Designing a minibinder against CusF

A tryptophan, the only one in its chain, sits in a loop of the binding site on CusF, a copper and silver efflux protein from Roseobacteraceae. The site also offers methionines, charged side chains and exposed strand backbone. Every effect on binding described here, like every structure, comes from a prediction model and not from a laboratory test.

The target sequence: MKHFVFAAALALAAAPALADGHFADGTITKIDPQWNKLTIDHGPLANLDMPAMRMVFEVSESVAIDDLAEGDRISFAADRVNGKLTVVEMAR

The starting binder, 94 residues long: SERIEKIKELIKSIADFLEFAKENSDEEEVKKEIEKLAEKIKKFAEELGDPFLYSLYFFLKTSKNLELKKDVLKNHKEGLEREVEEEEKKEENQ

In silico complex, binder last:
Amino acid sequence: MKHFVFAAALALAAAPALADGHFADGTITKIDPQWNKLTIDHGPLANLDMPAMRMVFEVSESVAIDDLAEGDRISFAADRVNGKLTVVEMAR
Amino acid sequence: SERIEKIKELIKSIADFLEFAKENSDEEEVKKEIEKLAEKIKKFAEELGDPFLYSLYFFLKTSKNLELKKDVLKNHKEGLEREVEEEEKKEENQ
Repeated sequence: MKHFVFAAALALAAAPALADGHFADGTITKIDPQWNKLTIDHGPLANLDMPAMRMVFEVSESVAIDDLAEGDRISFAADRVNGKLTVVEMAR
Repeated sequence: SERIEKIKELIKSIADFLEFAKENSDEEEVKKEIEKLAEKIKKFAEELGDPFLYSLYFFLKTSKNLELKKDVLKNHKEGLEREVEEEEKKEENQ
């Protein structure tokens, strides 16, 4: 019982440390559900050393894109997953 | 259209650089080619009136992260390719 205690809490502590450093604002300019990609005109992404740019992102399995539309303004977190720029968290 | 043809030329320029960089381990030669490409991108930004190409230009001129520059260039190329594909579909349907 003790050895199992709050491994989830340690994971939560690690996960929250990423949120504020990764989030940027952006506008979705294209949705490619066939390829599981989004094109986003985004503000700076400090964790990736990127200025405001238009970039194509993969979408993490944990992020739903079914209700997105071109022109939507979003807040999102991006990181590299398997060497690909990926939206790993999204808020609308 | 003339805009599409300019975008295709930019795509080719980026693709040629990425092929060069893939085959070359000499970082100083790769940096020189990035500088050449950056100046070309600036010209395309001016001709197309595209603020995101200006942002790409400034990023290429100011970042010290060579691998990031390659990744960003590859990503832009892919986005431009999708834009051309859409524009050609529109022209075919007209």

The binder docks through its third and fourth helices. From helix 3, Phe52 and Phe59 rest against the target around Met53. Along helix 4, Val72 and Asn75 meet target Met55, while Asp71, Glu78, Arg82 and Glu86 form salt bridges with target Arg80, Lys37, Asp32 and Lys30, respectively. Each variant is made from the running best, initially this design, and compared with it.

Following L80P, the target is predicted to be bound far worse than by the running best. Binder Leu80 has no lasting target contact, yet with proline the complex cannot be modelled reliably. Proline lacks the backbone NH that a helix needs, so it probably distorts helix 4, which carries much of the interface.

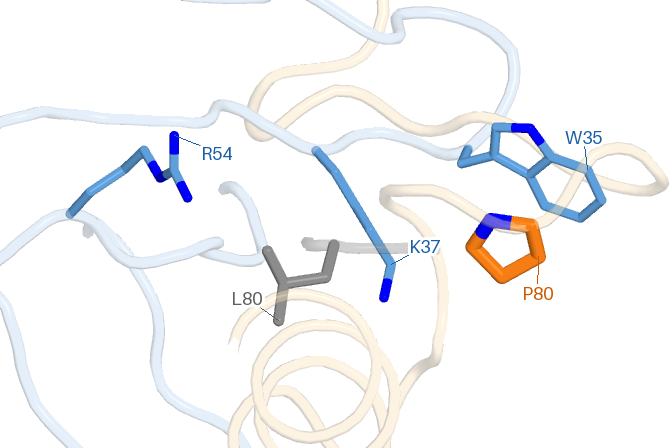
L80P laid onto the earlier pose, with the old side chain gray, the new one orange, and target Trp35, Lys37 and Arg54 blue. Throughout, dashed lines are the polar contacts of just the one model drawn; a bond that most other predictions lack is treated as absent in the text.

The N75S change helps predicted binding. Binder Asn75 lies against target Met55 and Val56 and hydrogen-bonds to the Val56 backbone. Serine keeps that bond with less bulk, which may let helix 4 settle more comfortably against the strand. This variant becomes the running best.

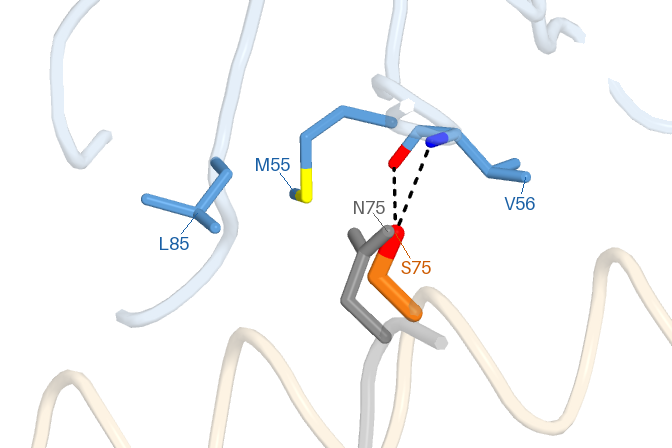
N75S beside target Met55, Val56 and Leu85.

With D71N, the binder is expected to grip the target far worse. Binder Asp71 pairs with target Arg80 and touches Leu85, whereas the variant finds no dependable placement. Asparagine is nearly the same shape but neutral, which points to the lost charge as the cause.

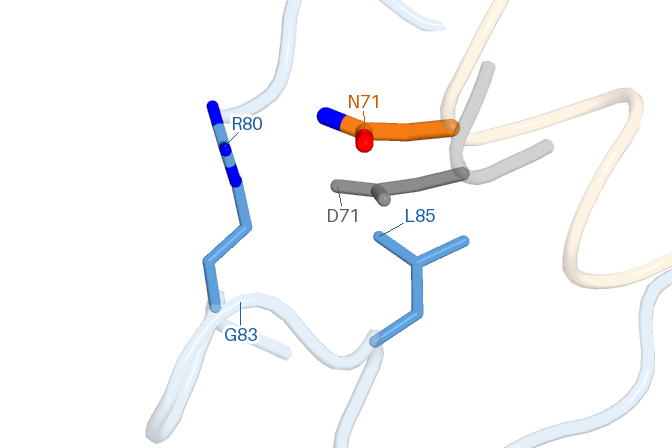
D71N with target Arg80, Gly83 and Leu85.

The S75R variant's computed affinity is lower than that of the running best. Arginine reaches target Met55 and forms a salt bridge with Glu58, but gives up serine's bond to the Val56 backbone and brings positive charge near target Lys37. The new salt bridge apparently does not cover those costs, and the binder keeps Ser75.

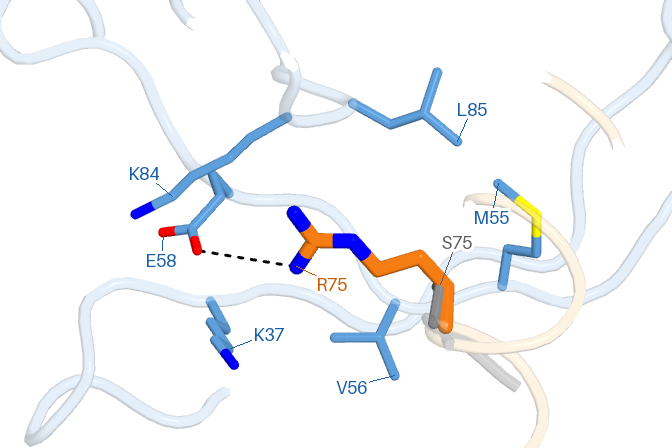
S75R among target Lys37, Met55, Val56 and Glu58.

Predicted binding after E23K is about unchanged. Binder position 23 lies in helix 1, where neither glutamate nor lysine holds a contact with the target, so even a charge reversal seems to go unnoticed. The substitution is not kept.

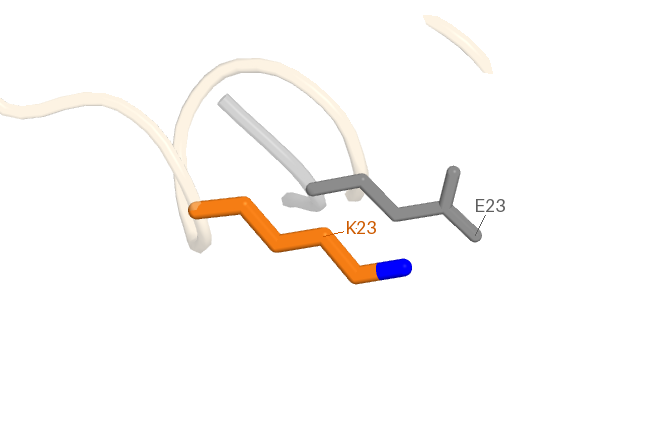
E23K, with no target residue close enough to draw.

Following H76Q, the target is predicted to be bound better than by the running best. Binder His76, in helix 4, hydrogen-bonds to the backbone of target Arg54. Glutamine preserves the bond and also leans on target Met55. Elsewhere, binder Leu68, Val72 and Glu78 gain contact with target Arg80, Met50 and Val56, respectively, suggesting that the whole helix seats better. Gln76 is carried forward with Ser75.

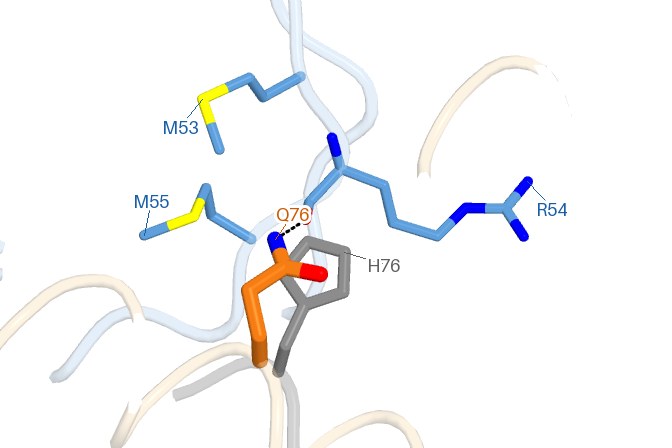
H76Q alongside target Met53, Arg54 and Met55.

The L68W change badly hurts modelled binding. Binder Leu68, early in helix 4, nestles against target Leu48, Met50 and Arg80. Tryptophan retains these partners, adds target Leu85 and bonds to the Leu48 backbone, while binder Ser75 loses touch with target Met55. The contacts hardly explain so large a drop, though the bulky ring may displace the helix.

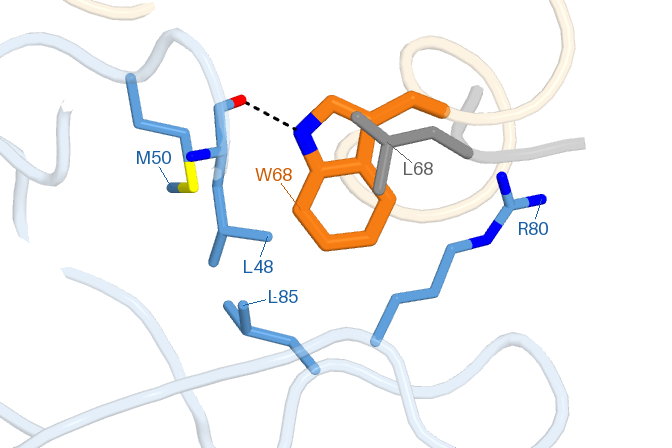
L68W amid target Leu48, Met50, Arg80 and Leu85.

With Q76M, the binder is expected to grip the target worse. Methionine only grazes target Arg54 and Met55, and binder Ser75 again leaves Met55. Histidine and glutamine can both hydrogen-bond to the Arg54 backbone, so the missing polar group is the likely problem.

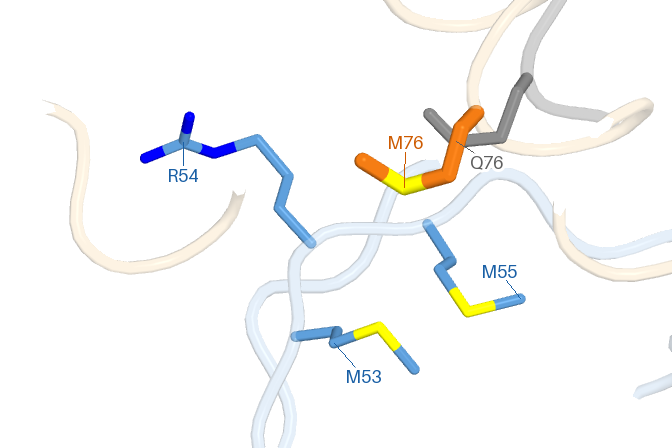
Q76M alongside target Met53, Arg54 and Met55.

The F52N variant's computed affinity is higher than that of the running best. Binder Phe52 lies against target Asp41, Met53 and Arg54, a largely charged setting for an aromatic ring. Asparagine stays against Arg54 and hydrogen-bonds to its backbone, plausibly a better match. Binder Ser55 now meets target Met53 in place of binder Leu56, and binder Leu68 leaves target Met50. Asn52 joins the running best.

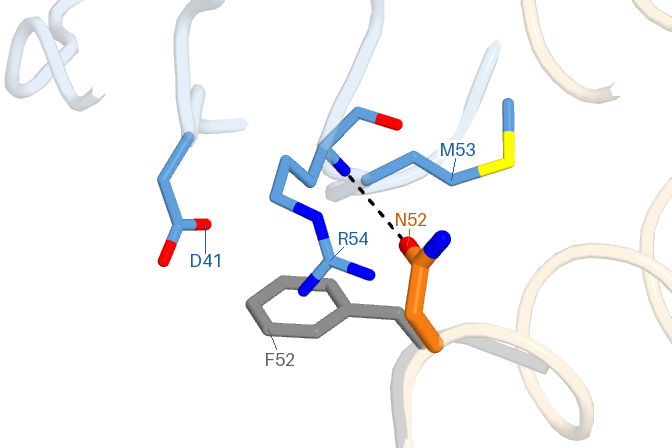
F52N facing target Asp41, Met53 and Arg54.

Predicted binding after V72A is essentially unchanged. Binder Val72 rests on target Met55, whereas alanine merely brushes Met50, Met55 and Leu85. New contacts from binder Phe58 to target Pro51 and from binder Leu68 to target Met50 may compensate. Valine stays.

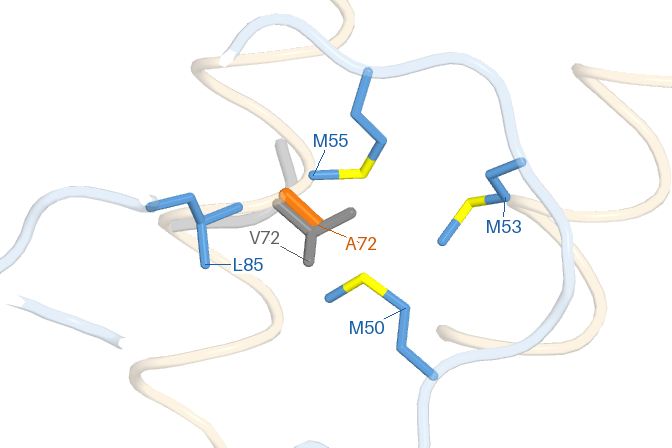
V72A near target Met50, Met53, Met55 and Leu85.

Following E46K, the target is predicted to be bound about as well as by the running best. Neither side chain at this position in binder helix 2 engages the target steadily, which probably explains the indifference. Glutamate is retained.

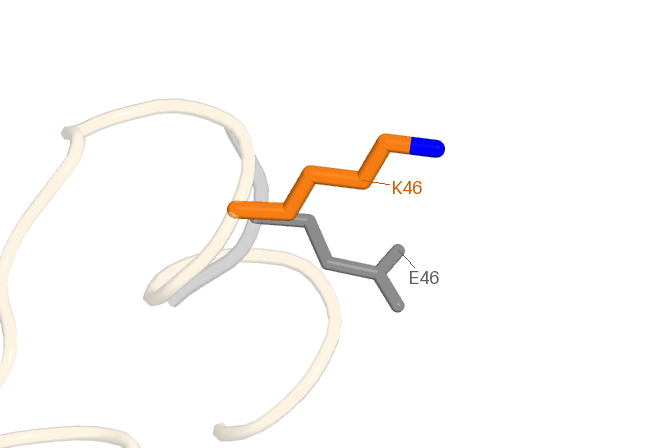
E46K, with no target residue within drawing distance.

The E67R change is roughly neutral for modelled binding. Binder Glu67, in helix 4, only skims target Arg80, and arginine puts a like charge near it. Perhaps these flexible side chains have enough solvent around them to soften the repulsion. The running best stands.

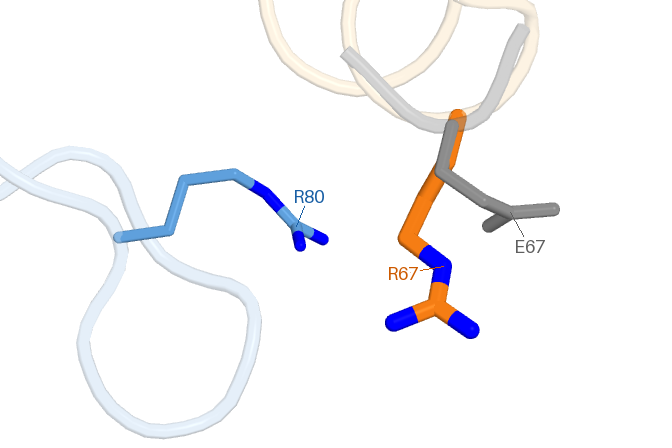
E67R next to target Arg80.

With E67Y, the binder is expected to grip the target about the same. Tyrosine, like glutamate, scarcely reaches target Arg80, and a contact gained between binder Gln76 and target Met55 brings no evident benefit. Acidic, basic and aromatic residues fare alike here, suggesting a peripheral position. The binder keeps Glu67.

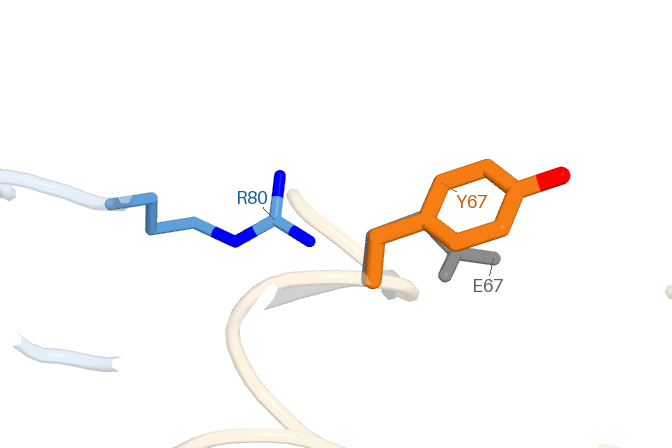
E67Y next to target Arg80.

The E78M variant's computed affinity is about the same as that of the running best. Methionine loses the salt bridge to target Lys37 but still lies along Lys37 and Val56. Packing may therefore matter more than charge at binder position 78, in contrast to position 71. The substitution is not carried forward.

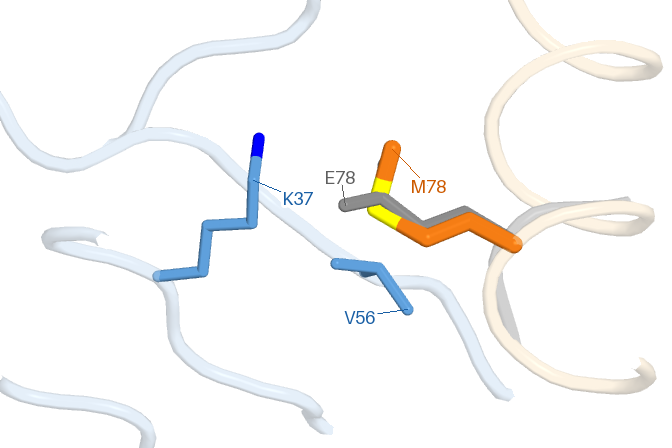
E78M against target Lys37 and Val56.

Predicted binding after V72W is greatly reduced. Binder Val72 sits against target Met55, and with tryptophan no trustworthy arrangement of the complex emerges. Since alanine is tolerated, the likely explanation is too little room for a large ring.

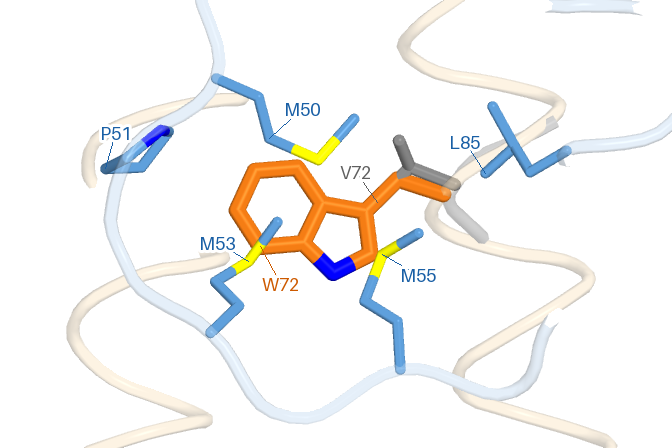
V72W laid onto the earlier pose, with target Met50, Pro51, Met53, Met55 and Leu85.

Following D71Y, the target is predicted to be bound far worse than by the running best. Tyrosine contacts target Lys84 and Leu85 and bonds to the Leu85 backbone, but the salt bridge to target Arg80 disappears. Binder Leu68 also leaves Arg80, and the helix 3 contacts shift. Both replacements of binder Asp71 remove its charge, strengthening the inference that this salt bridge is an anchor.

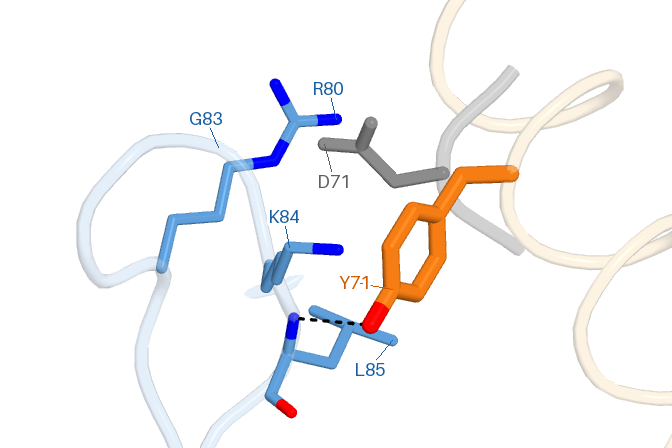
D71Y with target Arg80, Gly83, Lys84 and Leu85.

The L68W change, now made in a binder carrying Asn52, again badly hurts modelled binding. Leucine here touches target Leu48 and Arg80, and tryptophan adds Met50, Leu85 and the Leu48 backbone bond. Other contacts are reshuffled: some appear, but binder Ser55, Phe59 and Asp71 lose target Met53, Met50 and Leu85, respectively. The ring may win its contacts at the expense of the overall fit.

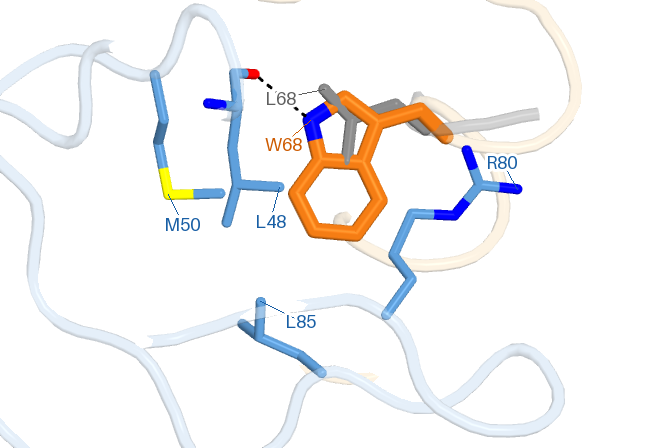
L68W in the Asn52 binder, amid target Leu48, Met50, Arg80 and Leu85.

The best design overall is F52N/N75S/H76Q. It is predicted to bind far better than the starting binder, and its interface is modelled with confidence.

Its sequence: SERIEKIKELIKSIADFLEFAKENSDEEEVKKEIEKLAEKIKKFAEELGDPNLYSLYFFLKTSKNLELKKDVLKSQKEGLEREVEEEEKKEENQ

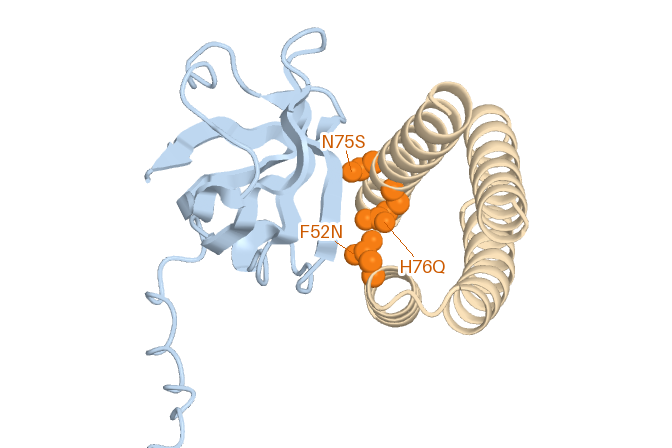
The whole final complex, with the target pale blue, the binder pale orange and the F52N/N75S/H76Q side chains as orange spheres.

For this target, the predictions favor polar side chains of modest size that hydrogen-bond to the exposed strand backbone: binder Asn52 and Gln76 to target Arg54, and binder Ser75 to target Val56. They also favor aspartate at binder position 71, opposite target Arg80. The hydrophobic surface around target Leu48 and Met55 is suited by leucine at binder position 68 and valine or alanine at 72. Binder Phe59 covers target Met50 and Pro51, and binder Glu86 pairs with target Lys30, though no variant tests either. Binder positions 23, 46, 67 and 78 tolerate the substitutions tried.

The changes to avoid in the binder are proline within helix 4, tryptophan at 68 or 72, loss of the charge at 71, a long basic residue at 75 and a nonpolar one at 76. In these models, extra contacts from a larger side chain are no substitute for a well-placed polar bond.